Researcher: The target is a Tyr recombinase domain-containing protein from Verrucomicrobiota: MSLSAYDEGGRRKYLSLAEGKRFIERSCVLPLREQLFCKLLYFSGCRISEALSLTLNDIDFEENYLRVRTLKQRSKATVRRIPVPQELAKKLEENATDDGKLWNFSRTTAWREVKLVMLVSEIYGPQASPKGLRHGFGVRCALAGIPVTQIQDWMGHSSVETTAIYLDVRDGEERELMSRTWNFIEK

The starting minibinder is: MDKDELREELEAAKAAAKAFFKELQKIMKDKDGSEKDKRKLYKAVWKPFTKFLRVIEPIEFKDD

The predicted pose of the binder on its target:
């Protein structure tokens, strides 16, 4: 069996650009802390368990990035850095508790918070999940022209083949992509 | 109720749900609104939503 951005029925495993936009816009149906959790998943592409493990100490507010522990074993041998929007980092800081925790809900509750926003956003099917958000992040990065090795790093994939599935979604706009290399030539 | 009537009822229910969520978004987005009232409204939506999920999505959480 090969890795794919589509299931055996040809359905997307990832949120489309339009679905992702609705997810962000309609996350406002949640109270602020719950809303910030959903936005964190959207902007970082990290796994739901990784996001739940974050505390204030895992955020660099000078450079606006998350330090996310990639689950390898109990050793925590790998930490990856994921840039996030400054406004998201600022709101996370403003809404942390005095003990530095970001969240006060269980994994089951967090999953259901995501599902509520999916329902409100009219997102149905296999992509309507935290994994669909994470795949959607990978697809957005690929569509933005981010190098596959950088996407791999941000997502914590051990194999580039896992990350490469997002490249299959890109439009064949070869000329536009190539033209970006011409920008280094004097006007 | 025949199939055509059932389909019309379902479309009406879908429209009502969309209208409800649109109003919910409007209330929750209001920056001048009471956070206490927003939390109360959220809890009122949350309870039936979780019952609905248990019926249609008996999911084990295979999150990586």
């Amino acid at each position: 069996m090969s890795l794919s951005a589509y299931d055996e029925g040809g359905r997307r495993k990832y949120l489309s650009l339009a679905e992702g936009k609705r997810f962000i816009e309609r996350s406002c149906v949640l109270p602020l802390r719950e809303q910030l959790f959903c936005k964190l998943l959207y902007f970082s592409g990290c796994r739901i368990s990784e996001a739940l493990s974050l505390t204030l100490n895992d955020i660099d507010f000078e450079e606006n990035y998350l330090r996310v522990r990639t689950l390898k074993q109990r050793s925590k041998a790998t930490v990856r850095r994921i840039p996030v929007p400054q406004e998201l980092a600022k709101k996370l800081e403003e809404n942390a508790t005095d003990d530095g925790k970001l969240w006060n809900f269980s994994r089951t509750t967090a999953w259901r918070e995501v599902k509520l926003v999916m329902l409100v956003s009219e997102i149905y099917g296999p992509q309507a999940s935290p994994k669909g958000l994470r795949h959607g992040f990978g697809v957005r990065c690929a569509l933005a022209g981010i190098p596959v090795t950088q996407i791999q790093d941000w997502m914590g994939h051990s194999s580039v083949e896992t990350t490469a599935i997002y490249l299959d979604v890109r439009d064949g706009e070869e000329r536009e992509l190539m033209s970006r290399t011409w920008n280094f030539i004097e006007k | 109720m025949d199939k055509d009537e059932l389909r019309e009822e379902l479309e009406a229910a879908k429209a009502a749900a969309k209208a409800f969520f649109k109003e919910l978004q409007k209330i929750m987005k209001d920056k001048d609104g009471s956070e206490k009232d927003k939390r109360k409204l959220y809890k009122a939506v949350w309870k039936p939503f979780t019952k609905f999920l248990r019926v249609i999505e008996p999911i084990e959480f295979k999150d990586d």

Modeller: All structures and outcomes here are computed predictions, not measurements.

Researcher: Is a candidate with binder edits L24→F and E60→L worth synthesizing for tighter binding?

Modeller: No, it is predicted to bind far worse. Binder L24 rests against target V29, while E60 has no steady partner. The candidate has no reliable placement on the target, and neither edit can be blamed individually.

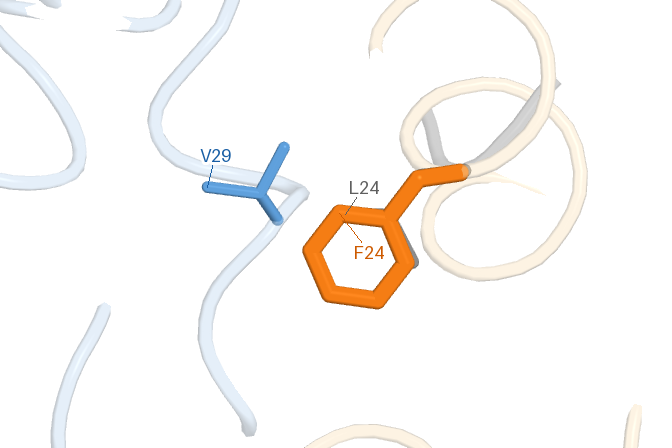
L24→F near target V29, with the old side chain gray, the new one orange and target residues blue. Dashes in these pictures mark polar contacts in a single prediction; the text follows the consensus of the predictions, so the two can differ.

Researcher: How would you classify T50→I: enhancing, neutral or detrimental?

Modeller: Detrimental, by prediction. Binder T50 only grazes target R112, whereas isoleucine packs against R112 and L116. But binder W46 loses target T109 and R112 while gaining V29, and binder L24 loses V29. The larger side chain may unsettle its neighbours' packing.

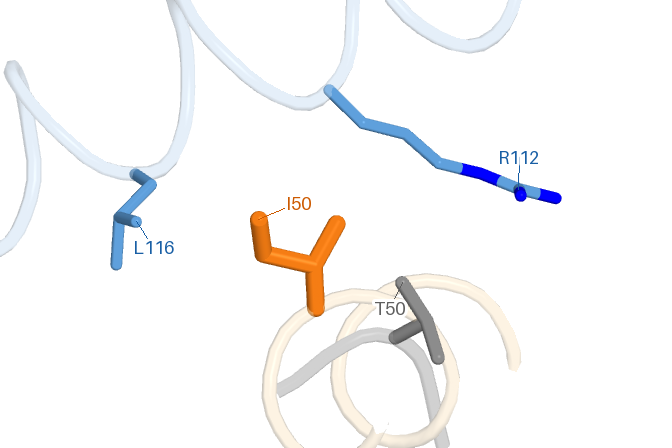
T50→I with target R112 and L116.

Researcher: Good or bad for binding: F49→D?

Modeller: Very bad, the predictions say. Binder F49, in helix 2, lies against target K115, L116 and L119. With aspartate, no dependable pose emerges, probably because a short, charged group is poor cover for leucines.

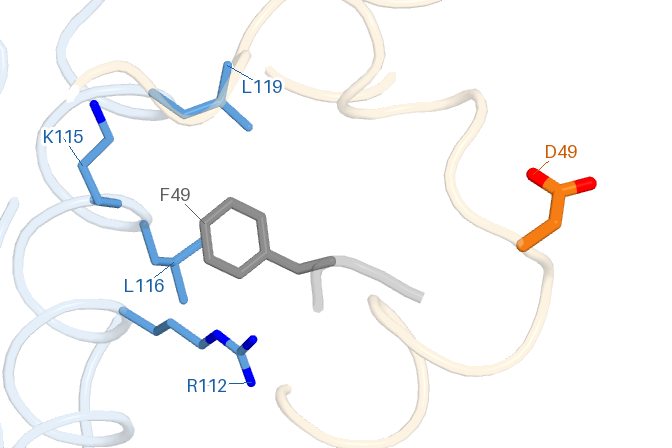
F49→D overlaid on the earlier pose, with target R112, K115, L116 and L119.

Researcher: Would E57→V be worth making?

Modeller: No, expect much weaker binding. Binder E57 has no steady target contact, yet valine leaves the placement uncertain. The contacts don't explain this, though valine's low helix propensity might contribute.

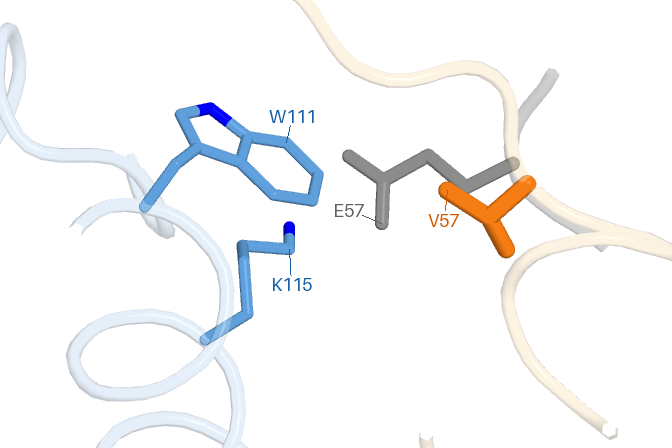
E57→V near target W111 and K115.

Researcher: How does L53→D classify?

Modeller: As strongly detrimental in the model. Binder L53 packs against target R112, and the aspartate candidate has no convincing pose. Although aspartate could in principle pair with arginine, this position seems to need nonpolar bulk.

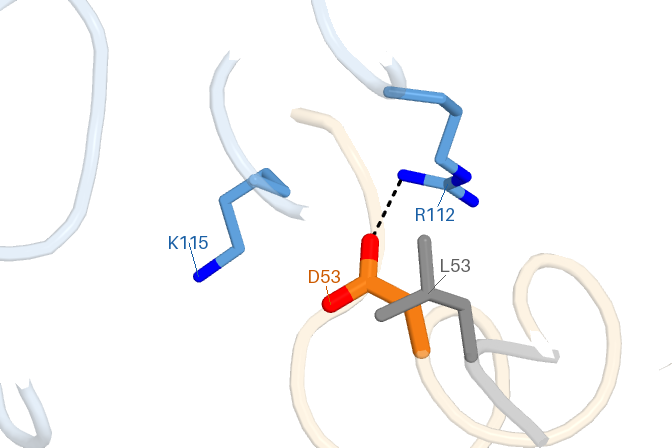
L53→D with target R112 and K115.

Researcher: Are E57→S and K62→A together good or bad?

Modeller: Neither; predicted binding is about the same. The original binder residues have no steady partners. Serine just brushes target W111, alanine brushes target R107, and binder L53 picks up target K115. The current lead remains the starting design.

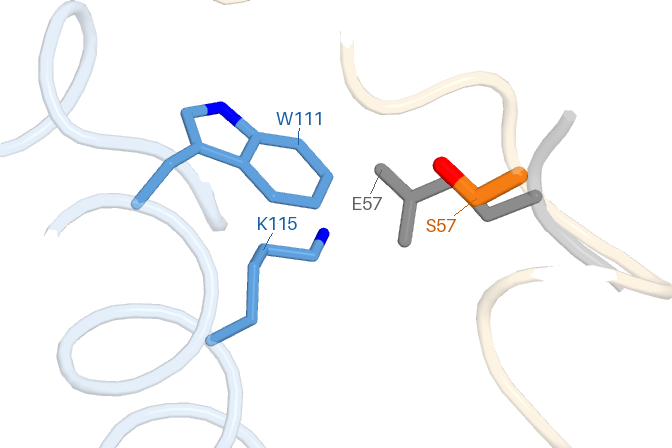
E57→S near target W111 and K115.

Researcher: Is M28→Y with F61→V worth synthesizing?

Modeller: No, it probably binds worse. Binder M28, in helix 1, packs against target V29, L30 and P31; tyrosine keeps no steady contact, and binder Q25 loses target R26, C28 and V29. In the binder's tail, V61 retains target T108 and W111 and adds R107. The losses point toward helix 1, but the edits aren't separated.

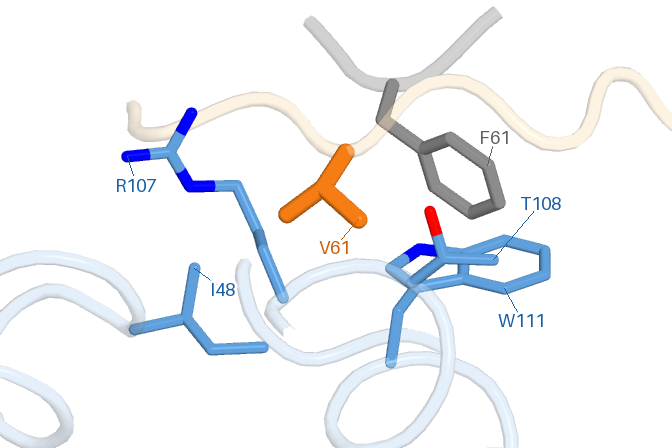
F61→V with target I48, R107, T108 and W111.

Researcher: How would you class E57→M with I59→A?

Modeller: Detrimental to predicted affinity. Neither binder position holds the target steadily beforehand, and afterwards the pose is unreliable. The contacts offer no explanation.

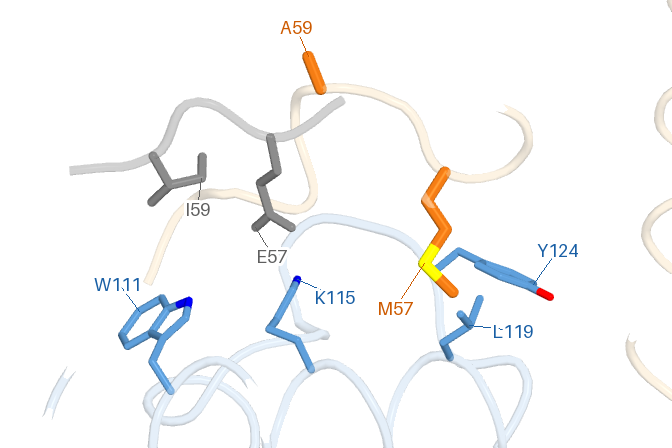
E57→M and I59→A overlaid on the earlier pose, with target W111, K115, L119 and Y124.

Researcher: Is W46→H good or bad?

Modeller: Bad, as modelled. Binder W46 spreads across target T109, R112, E113 and L116, while histidine only skims R112 and E113. The smaller, more polar ring apparently covers too little of this helix face, despite contacts gained elsewhere.

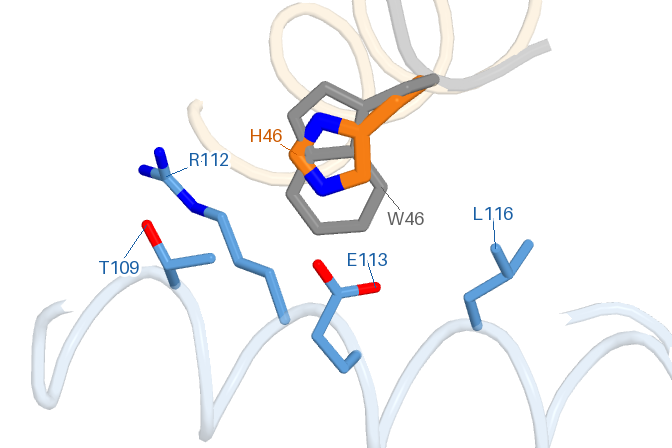
W46→H with target T109, R112, E113 and L116.

Researcher: Does F21→I merit synthesis?

Modeller: No, predicted binding drops sharply. Binder F21, in helix 1, sits against target L119 and V120; isoleucine gives no trustworthy pose. Both are hydrophobic, so the ring's shape or reach probably matters.

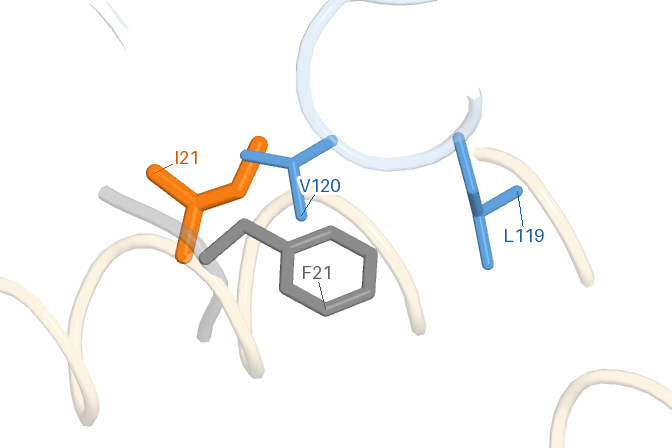
F21→I overlaid on the earlier pose, with target L119 and V120.

Researcher: Enhancing, neutral or detrimental: F49→M with F61→G?

Modeller: Predicted to be detrimental. Binder M49 keeps target L116 and L119 but loses K115, and G61 retains only a faint touch on target W111. The pose shifts: binder K14 and A17 gain contacts, while K18 loses its salt bridge to target E122. Either edit could be responsible.

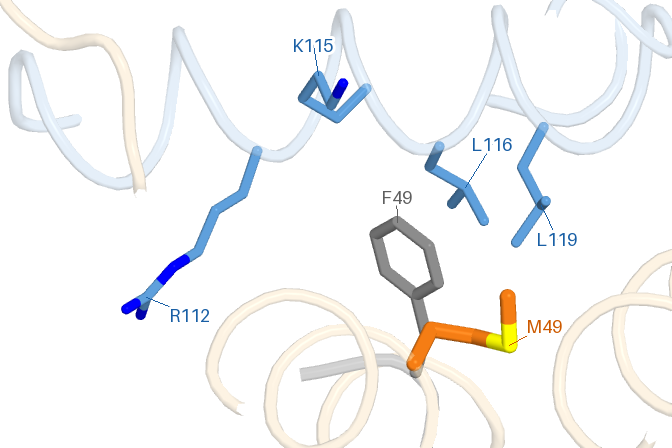
F49→M with target R112, K115, L116 and L119.

Researcher: Good or bad: L53→F with F61→G?

Modeller: Good, by prediction, and both edits carry forward into the current lead. Where binder L53 packs on target R112, phenylalanine reaches W111, R112, K115, L116 and L119. G61 has no steady contact. The pose shifts, bringing binder A13 and A17 onto target L119 and K14 onto target Y124, while binder F21 leaves L119 and the K18 salt bridge breaks.

The new ring plausibly helps by covering leucines and the nonpolar stems of arginine and lysine. Still, neither edit appears alone, so the credit belongs to the pair.

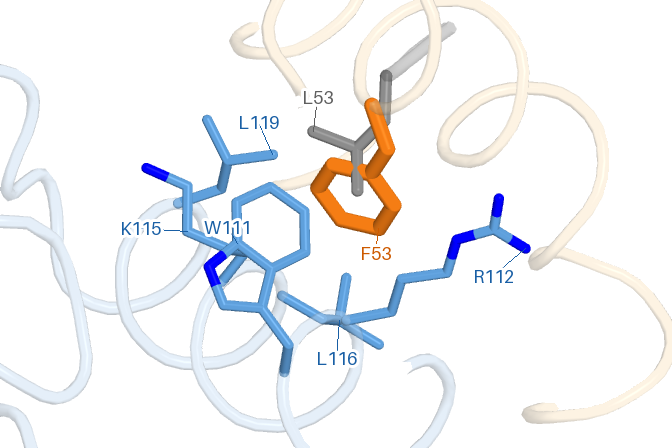
L53→F with target W111, R112, K115, L116 and L119.

Researcher: Would adding A17→G and D63→L be worthwhile?

Modeller: No, it is expected to bind far worse than the current lead. Binder A17 packs against target L119 and V120, and D63 grazes target R107; neither replacement holds a steady contact. The pose moves, and binder F20 loses target V29 and L116. Glycine removes a methyl group and tends to loosen helices, but D63→L may also contribute.

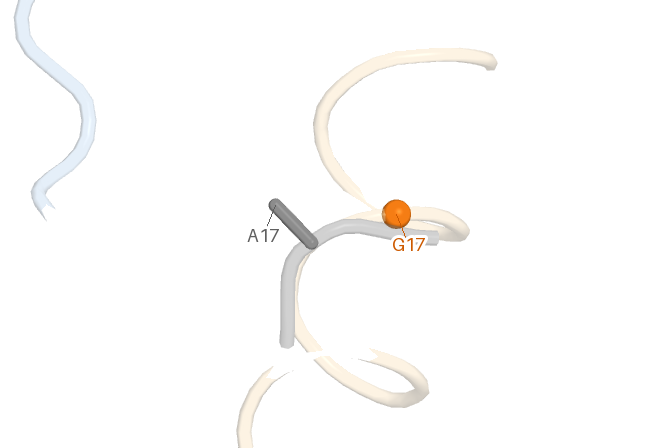
A17→G with the old binder overlaid on the new pose, and no target residue close enough to draw.

Researcher: How do you classify K62→A alone, on the current lead?

Modeller: Strongly detrimental, the model suggests. Binder K62 now hydrogen-bonds through its backbone to target R107, and with alanine no reliable pose remains. Alanine keeps that backbone, so the lysine side chain may help position the tail. The edit's earlier tolerance alongside E57→S comes from a design where K62 has no steady partner.

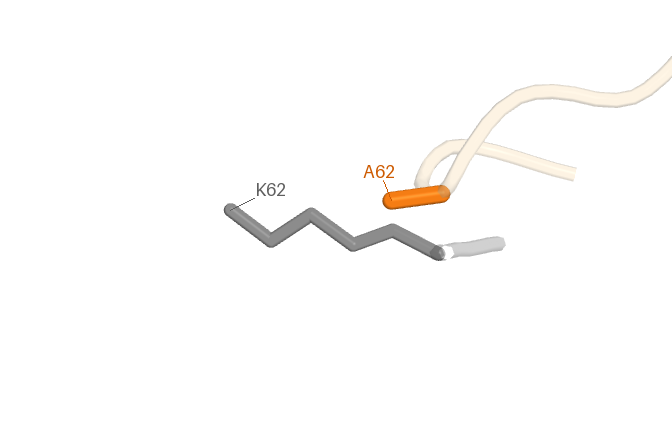
K62→A overlaid on the earlier pose, with no target residue close enough to draw.

Researcher: And is F21→Y good or bad?

Modeller: Good for predicted binding, so it joins the current lead. Binder Y21 packs against target R26, V29 and V120, just as F21 does in the shifted pose. Binder W46 gains target E113, while A13 and E35 lose contacts. Tyrosine preserves the ring that isoleucine lacks, but no new hydrogen bond explains the gain.

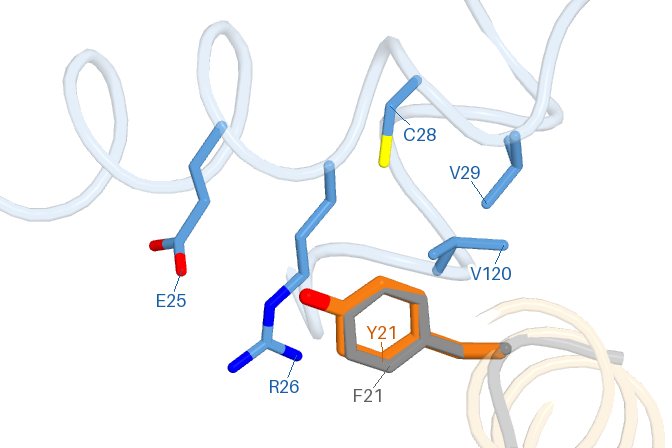
F21→Y with target E25, R26, C28, V29 and V120.

Researcher: Which design comes out best overall?

Modeller: The one carrying F21→Y, L53→F and F61→G, with a confidently modelled interface and far better predicted binding than the start: MDKDELREELEAAKAAAKAFYKELQKIMKDKDGSEKDKRKLYKAVWKPFTKFFRVIEPIEGKDD

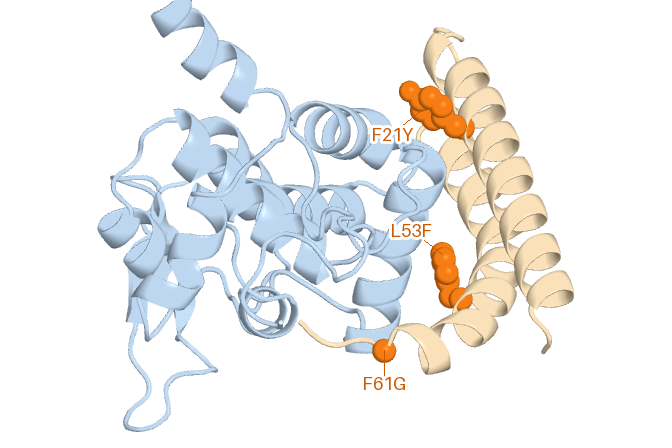
The final complex, target pale blue and binder pale orange, with side chains that differ from the start as orange spheres.

Researcher: What does this target want from a binder?

Modeller: The predictions favor broad aromatic cover. On binder helix 2, W46, F49 and F53 cover the target helix from W111 to L119, with Y42 reaching target L30 and P31. On helix 1, they favor a ring at 21, preferably tyrosine, against target V29 and V120, beside the nonpolar packing of A17, F20, L24 and M28.

Polar contacts border this core. Binder E57 and E60 form salt bridges with target R112 and K115, K62 hydrogen-bonds to target R107 and T108, and D64 to target S49.

The predictions disfavor aspartate at binder positions 49 and 53, histidine at 46, isoleucine at 21 or 50, valine at 57, and trimming K62 once the tail engages. Glycine at 17 is also suspect, though it appears only in a paired edit.